# Side-chain substitutions in a minibinder against gluconokinase

The target was gluconokinase from Hyphomicrobiales.

Target sequence: MRIIVMGVSGSGKSTVGEKLAQALGLTFLERDSLHPKASVDKMASGIPLQDVDRWPWLDLIGEHLAGAEQGVVISCSALKKSYRERLRKASNEPLMFIFLNGSFDVLHAHMKQRTGHFMPVAMLESQIATLESPMGEPLVFRADIADPICKIVADSLHWIKVAAETSN

Starting binder sequence: PSEEELERLYNKADEKTKIYEKAKRAFLRAKANGEDYTELEAEMKTAIQYFAVAYMYYEYVKSQ

Structure prediction before any mutation:
């Protein structure tokens, strides 16, 4: 099984992803913080990143998807359709996306509750503006982050198990 | 990374936030007044990109 937990920063990707991986007996990998050296150099210089800077990062994630013989759950923002299509092509098996969806107000409140985490309002606005909804794409489940974590995990597990039963 | 370097990088990102918020207010004012906001919208979108990269670098260094 190959599962991406996606959404904007503050949506709970790592928490949900860890719980899903534990329940499924799969490896969990966090990959939103993975940056190629060229991208780090641009960030250090204060130069905004473009889609062309994302391709090497997405290809690294794709290698993990292709090599995961025992299955994997990866947390990755995957905000654009072109990013998700690149990941789908790299996966040797059907790729499932768990989309953690929420409004600005819910996401902002969610972030305020986390100890030791800080993200300015402007970063949240930027990520919401970047997000291209995955709804209508293959193998996508939408979870509402206003729900308790335990409900999000339970509903996602049910959907994953049903989706896995209907595919080869 | 030192606490001083993390504070410096955070403050640089915060400076970019203030630039973005000023550009956002100018864009919203022009839009509400029915004025041409094309350049103001572009300036706002540019400002948030520079903020985002500054904050991403702060987070990267913090995680090292």
């Amino acid at each position: 099984m190959r599962i991406i937990v996606m959404g904007v920063s503050g949506s709970g990707k790592s928490t949900v992803g860890e719980k899903l991986a534990q329940a499924l007996g799969l490896t969990f990998l966090e990959r939103d913080s993975l940056h190629p050296k060229a991208s780090v150099d641009k960030m250090a210089s204060g130069i905004p990143l473009q889609d062309v800077d994302r391709w090497p990062w997405l290809d690294l994630i794709g290698e993990h998807l292709a090599g995961a013989e025992q299955g994997v759950v990866i947390s990755c923002s995957a905000l654009k359709k072109s990013y998700r299509e690149r990941l789908r092509k790299a996966s040797n098996e059907p790729l499932m996306f768990i989309f953690l969806n929420g409004s600005f107000d819910v996401l902002h409140a969610h972030m305020k509750q986390r100890t030791g985490h800080f993200m300015p309002v402007a970063m949240l606005e930027s990520q919401i503006a970047t997000l291209e909804s995955p709804m209508g794409e293959p193998l996508v489940f939408r979870a509402d982050i206003a729900d308790p974590i335990c409900k999000i995990v339970a509903d996602s597990l049910h959907w994953i198990k049903v989706a896995a039963e209907t595919s080869n | 990374p030192s606490e001083e370097e993390l504070e410096r990088l955070y403050n640089k990102a915060d400076e970019k936030t203030k630039i973005y918020e000023k550009a956002k207010r100018a864009f919203l004012r022009a839009k509400a007044n029915g004025e041409d906001y094309t350049e103001l919208e572009a300036e706002m979108k540019t400002a948030i990109q520079y903020f985002a990269v500054a904050y991403m670098y702060y987070e990267y260094v913090k995680s090292q």

All structures and outcomes described here came from computational predictions of the interface, with no affinity measured.

## The second helix and its neighbours

The first binder mutant, Phe51→Ile + Ala52→Asn + Tyr57→Arg, scored far below the starting design, which remained the parent sequence. In the binder's second helix, Phe51 had rested against target Pro120, Ala122 and Met123, Ala52 against target Met123, and Tyr57 against target Met43 and Ala44. The mutant could not be placed reliably, so its contacts were unknown. An amide and a charged group plausibly suited these nonpolar surfaces poorly, but no substitution could be blamed individually.

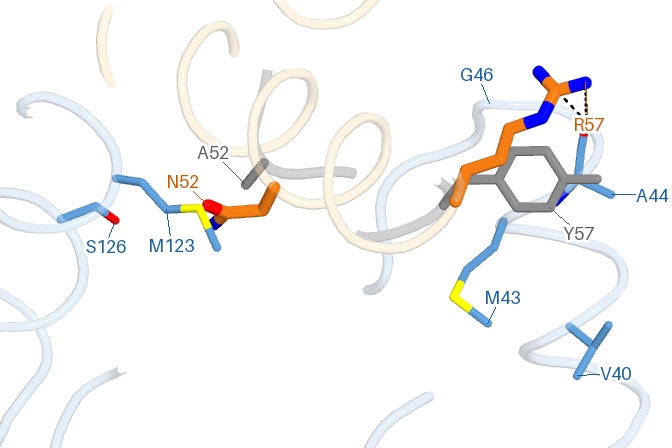
Binder Tyr57→Arg and Ala52→Asn are shown near target Met43, Ala44 and Met123, with old side chains gray, new ones orange and target residues blue. In every panel, a dashed line is a polar contact in that particular model; the discussion ignores those that don't recur across predictions.

Lys24→Asn + Val53→Tyr + Tyr57→His was predicted to impair binding severely. In the parent sequence, Lys24 on the first helix formed a salt bridge with target Glu125, while binder Val53 nestled against target Met43, Gly46, Ile47 and Pro48. Again, no dependable arrangement of the complex emerged. Loss of the charge pair, crowding at position 53 and a smaller, more polar ring at position 57 were all possible causes.

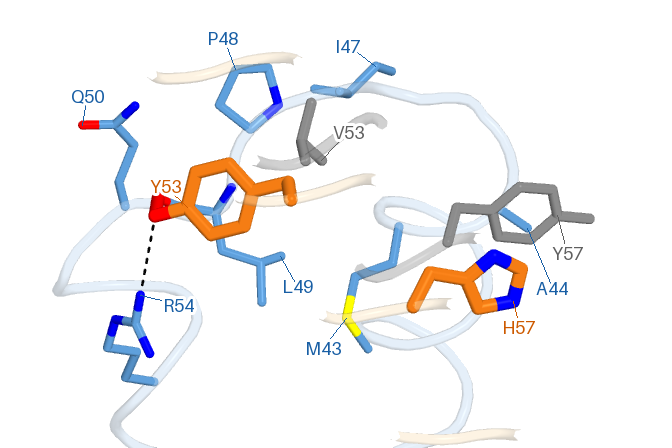
Binder Val53→Tyr and Tyr57→His appear with target Met43, Ala44, Ile47 and Pro48.

With Tyr20→Phe + Tyr57→Leu + Glu59→Asp, the modelled interface deteriorated sharply. Phe20, on the binder's first helix, still touched target Ala122 but lacked the hydroxyl that had hydrogen-bonded to target Glu125. Binder Leu57 retained the contacts with target Met43 and Ala44. Binder Glu59 had had no consistent partner, whereas Asp59 lay near the similarly charged target Asp32. The lost hydrogen bond and the new repulsion may both have contributed.

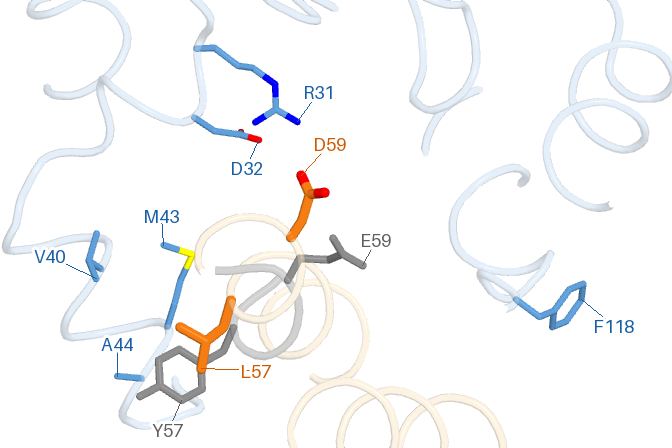
Binder Tyr57→Leu and Glu59→Asp are drawn with target Arg31, Asp32, Met43 and Ala44.

The single substitution Met56→Tyr was expected to reduce affinity. The binder's methionine had lain against target Met43, whereas the tyrosine met target Met123 and hydrogen-bonded to target Gln127. The new bond apparently did not compensate for the lost packing, suggesting that a flexible nonpolar chain fitted here better than a rigid ring.

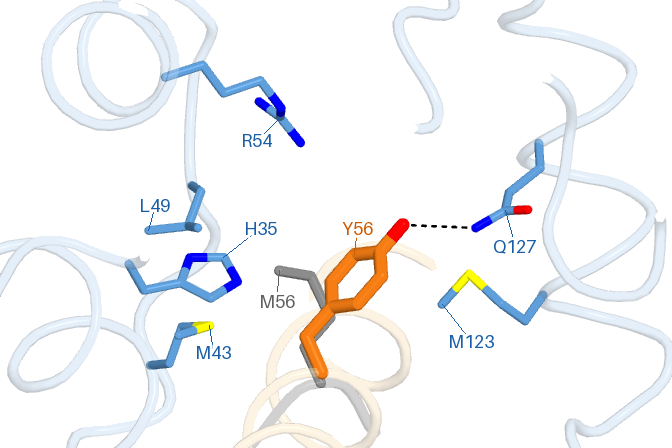
Binder Met56→Tyr is shown among target Met43, Met123 and Gln127.

Ile48→Met scored about level with the parent sequence and was not retained. Binder Ile48 had contacted target Glu125 and Ser126, and methionine kept only the serine contact. This second-helix position therefore seemed to tolerate some variation in hydrophobic shape.

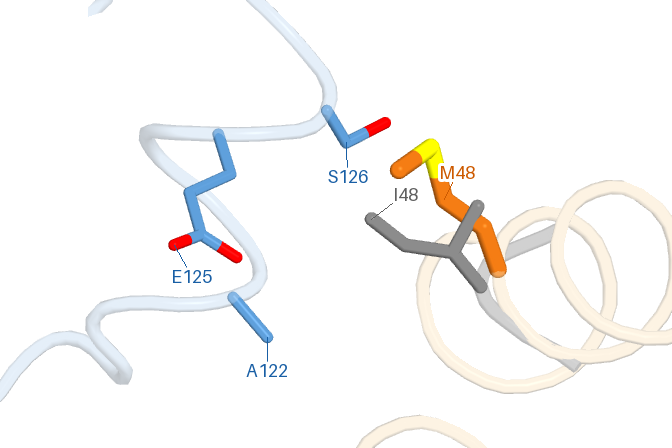
Binder Ile48→Met appears beside target Ala122, Glu125 and Ser126.

Lys24→Tyr + Phe51→Asn + Glu59→Asp was predicted to impair binding. Binder Tyr24 found no lasting contact to replace the salt bridge with target Glu125. Binder Asn51 kept target Met123 but gave up Pro120 and Ala122, and the unchanged binder Tyr55 lost its contact with target Met119. Binder Asp59 again approached target Asp32. Both packing and charge complementarity appeared to suffer, although their shares could not be separated.

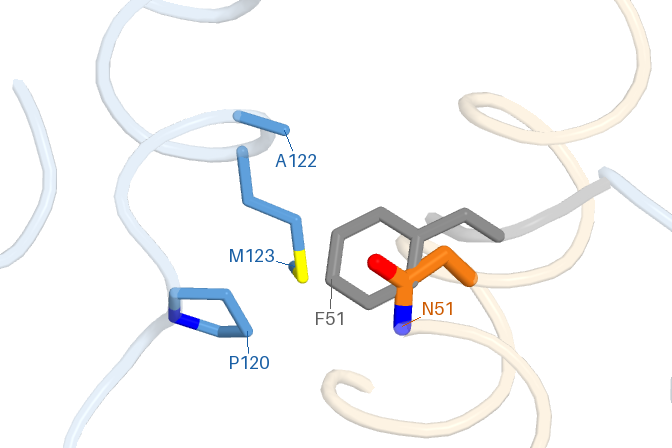
Binder Phe51→Asn is drawn with target Pro120, Ala122 and Met123.

The mutant Tyr50→Leu + Ala52→Gly + Tyr60→His scored below the parent sequence. Binder Leu50 preserved the contact with target Pro48, but Gly52, lacking a methyl group, no longer reached target Met123. Near the end of the second helix, binder Tyr60 had covered target His35 and Val40, whereas histidine touched only Val40. Reduced packing was a reasonable explanation, perhaps compounded by the tendency of glycine to destabilise helices.

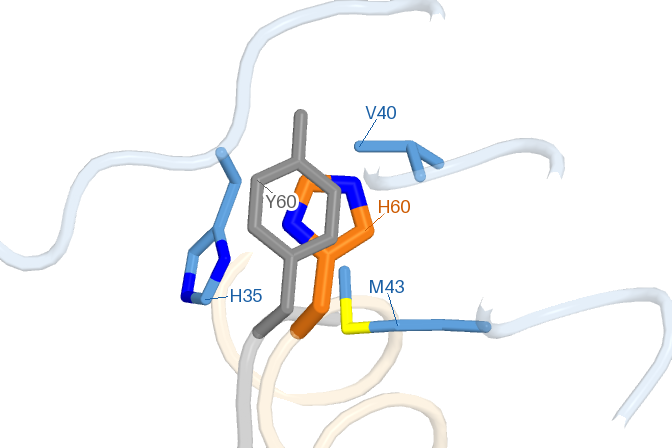
Binder Tyr60→His is shown with target His35, Val40 and Met43.

Tyr57→Phe left predicted binding essentially unchanged, and the starting design remained the parent sequence. Either ring lay against target Met43 and Ala44. Because this substitution removed only the hydroxyl, that group appeared to contribute little at binder position 57.

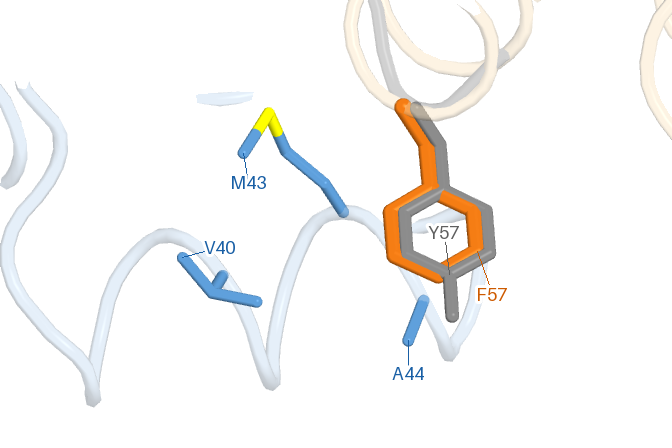
Binder Tyr57→Phe appears next to target Val40, Met43 and Ala44.

## Contacts around target Met119 and Pro48

Thr17→Val was predicted to improve binding, and this mutant became the parent sequence. Thr17, on the binder's first helix, had only grazed target Pro120 and Ala122, whereas valine settled against target Phe118 and Met119. Neighbouring contacts shifted too: binder Tyr10 gained target Met119, binder Phe51 exchanged target Pro120 for Met119, and binder Met56 gained target Met123. Valine resembles threonine in shape but carries a methyl in place of the hydroxyl, which probably suited this hydrophobic patch and allowed the surrounding side chains to fit more closely.

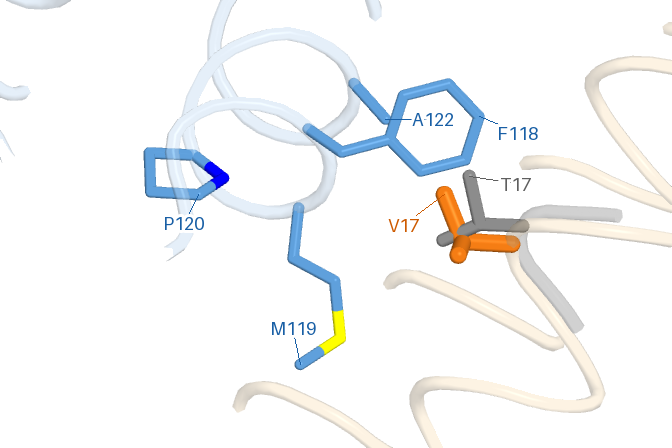
Binder Thr17→Val is drawn with target Phe118, Met119, Pro120 and Ala122.

On the Val17 background, Val53→Gln was expected to reduce affinity greatly. Glutamine still touched target Met43 and Pro48, and it formed hydrogen bonds to the backbone of target Gly46, Ile47 and Leu49. However, the valine's packing against Gly46 and Ile47 disappeared, and binder Gln49 lost target Pro48. Burying an amide requires stripping away its water, and the new bonds may not have repaid that cost or the disturbance beside the target loop.

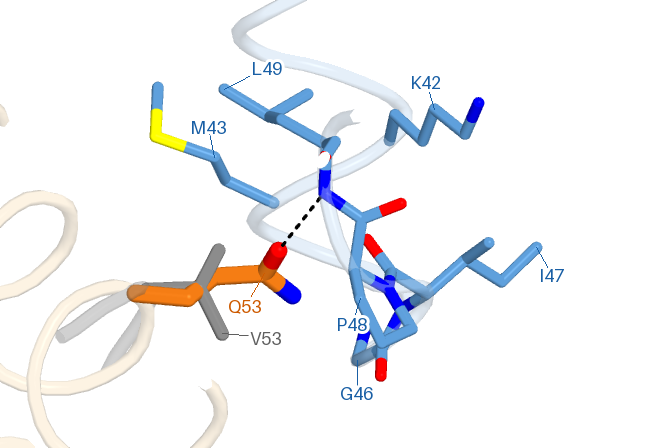
Binder Val53→Gln is shown beside target Met43, Gly46, Ile47, Pro48 and Leu49.

Tyr10→Phe + Tyr57→Phe + Tyr60→Lys scored far below the parent sequence. Binder Phe10 kept target Met119, and binder Phe57 kept target Met43 and Ala44. Binder Lys60 maintained contact with target Val40 but lost target His35. Since Tyr57→Phe alone had been neutral in the earlier background, suspicion fell on the other substitutions. The contacts pointed towards position 60, without excluding a role for the hydroxyl of binder Tyr10.

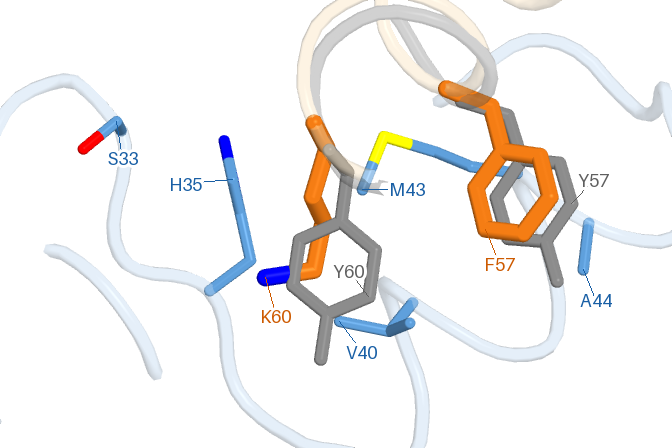
Binder Tyr57→Phe and Tyr60→Lys appear with target His35, Val40, Met43 and Ala44.

## The target helix bearing Glu125 and the interface margins

With Glu21→Tyr, the modelled interface neither improved nor deteriorated appreciably, and the parent sequence was kept. Glu21, on the binder's first helix, had touched target Phe118 while lying near the negative charge of target Glu125. Tyrosine kept that packing, added target Ala122 and hydrogen-bonded to Glu125. These seemingly favourable contacts did not explain the neutral result.

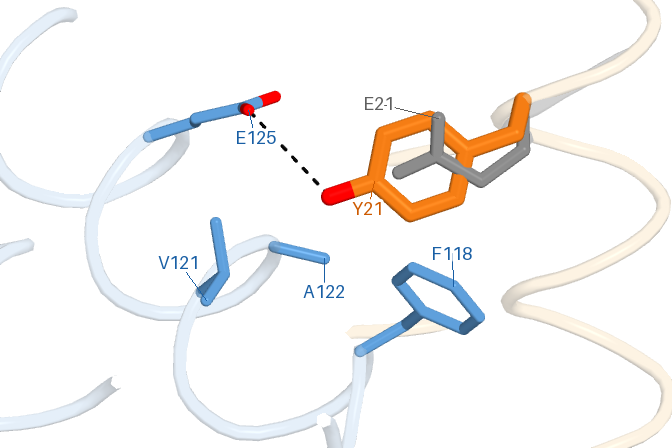
Binder Glu21→Tyr is drawn with target Phe118, Val121, Ala122 and Glu125.

Lys24→Thr + Phe51→Trp + Ala52→Leu was predicted to impair binding substantially. The parent sequence had paired Lys24 with target Glu125, set Phe51 against target Met119, Ala122 and Met123, and placed Ala52 against that same Met123. The mutant's position on the target was too uncertain to assign contacts. Enlarging adjacent residues may have overfilled the space around target Met123, while threonine could not supply the lysine's charge.

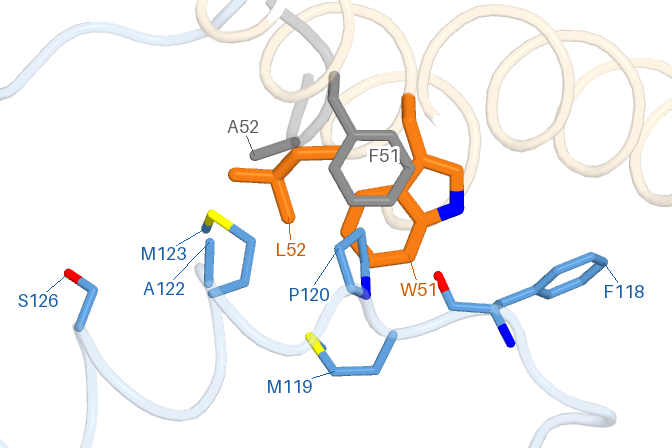
Binder Phe51→Trp and Ala52→Leu are shown with target Met119, Ala122 and Met123.

Glu7→Arg made little difference to expected affinity and was not carried forward. Neither side chain, early in the binder's first helix, engaged the target consistently. The charge reversal was presumably too remote from the interface to matter.

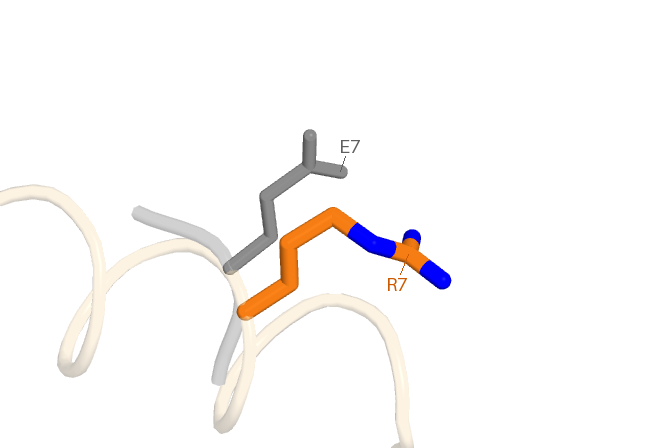
Binder Glu7→Arg is shown with no target residue near enough to be drawn.

Asp14→Tyr + Glu21→Tyr + Ala52→Val was expected to enhance affinity, and all three substitutions joined Val17 in the parent sequence. Binder position 14 only brushed target Met119, before and after. Binder Tyr21 gave up the glutamate's contact with target Phe118 but lay against target Ala122 and Glu125, hydrogen-bonding to Glu125 and to the backbone of Ala122. Binder Val52 kept target Met123, and binder Ile48 gained target Ala122.

Because Glu21→Tyr alone had been neutral, relief of charge repulsion seemed insufficient to explain the gain. The slightly larger valine might have filled space beside target Met123 or helped to seat Tyr21, but a contribution from binder Tyr14 could not be excluded.

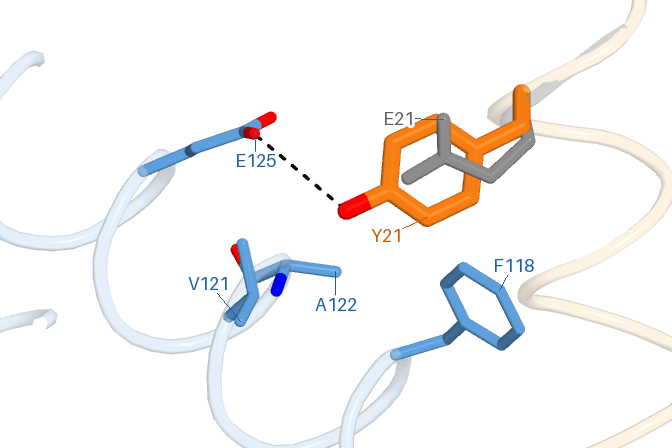
Binder Glu21→Tyr appears among target Phe118, Val121, Ala122 and Glu125.

Lys18→Gln + Tyr21→Leu + Val52→Ala scored below this new parent sequence. Binder position 18 had no stable partner with either residue. Binder Leu21 lost the tyrosine's packing and hydrogen bonds, while Ala52 still touched target Met123, and binder Ile48 shifted from target Ala122 back to Glu125. As Tyr14 was still present in the binder, the decline was consistent with a role for Tyr21, Val52 or both.

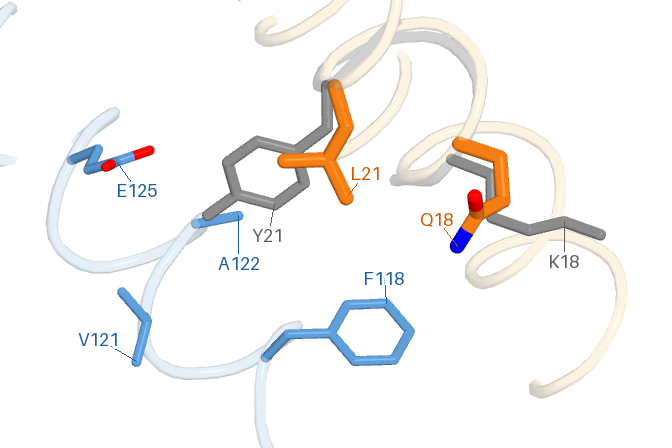
Binder Tyr21→Leu and Lys18→Gln are drawn with target Phe118, Ala122 and Glu125.

With Lys24→Glu + Tyr57→Arg + Tyr60→Phe, the modelled interface deteriorated greatly. No trustworthy binding geometry was obtained, so interpretation rested on the earlier contacts. Binder Glu24 would have replaced the salt bridge to target Glu125 with a like-charge pair, and binder Arg57 would have brought charge to target Met43 and Ala44. Binder Phe60 retained the ring that had met target His35 and Val40 and seemed the mildest change, although it was not tested alone.

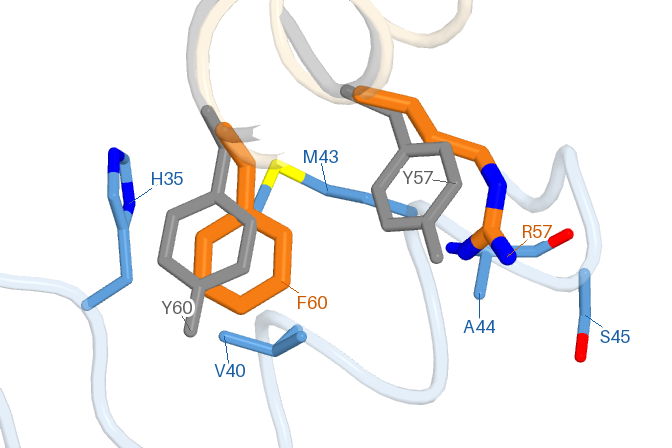
Binder Tyr57→Arg and Tyr60→Phe, superimposed on the pose of the parent sequence, are shown with target His35, Val40, Met43 and Ala44.

## The interface as a whole

The best design carried Asp14→Tyr + Thr17→Val + Glu21→Tyr + Ala52→Val. It scored far above the starting design, and its interface was predicted with confidence.

Final binder sequence: PSEEELERLYNKAYEKVKIYYKAKRAFLRAKANGEDYTELEAEMKTAIQYFVVAYMYYEYVKSQ

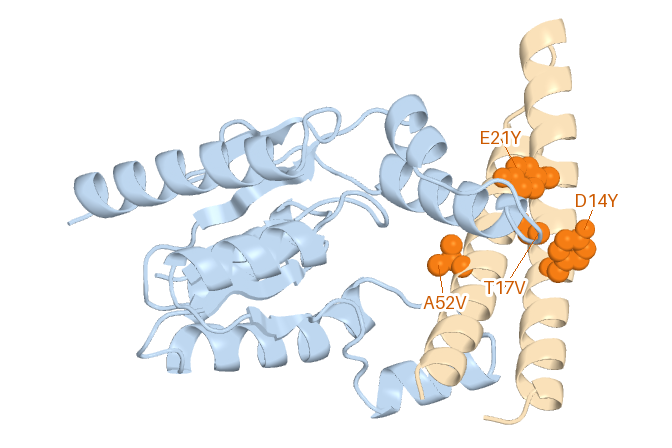
The whole final complex is shown with the target pale blue, the binder pale orange and the side chains that differ from the start as orange spheres.

The predictions favoured a hydrophobic centre over target Met119, Ala122 and Met123, supplied by binder Tyr10, Val17, Ile48, Phe51, Val52, Tyr55 and Met56. Single substitutions supported valine over threonine at position 17 and methionine over tyrosine at position 56, while position 48 accepted isoleucine or methionine. Combined substitutions suggested, less directly, keeping phenylalanine at position 51 and a small nonpolar residue at position 52.

Around target Glu125, the favoured binder offered a positive charge from Lys24 and hydrogen bonds from Tyr20 and Tyr21, although Tyr21 brought no predicted gain alone. Across the interface, the predictions favoured compact, nonpolar binder Val53 against the target loop from Gly46 to Pro48, a tyrosine or phenylalanine at binder position 57 over target Met43 and Ala44, and binder Tyr60 against target His35 and Val40.

The clearest change to avoid was glutamine at binder position 53, despite its added hydrogen bonds. On the weaker evidence of combined substitutions, the predictions also disfavoured replacing binder Lys24 or Tyr60, placing asparagine at position 51 or 52, enlarging both of those positions together, and introducing arginine at position 57 or aspartate at position 59, near target Asp32.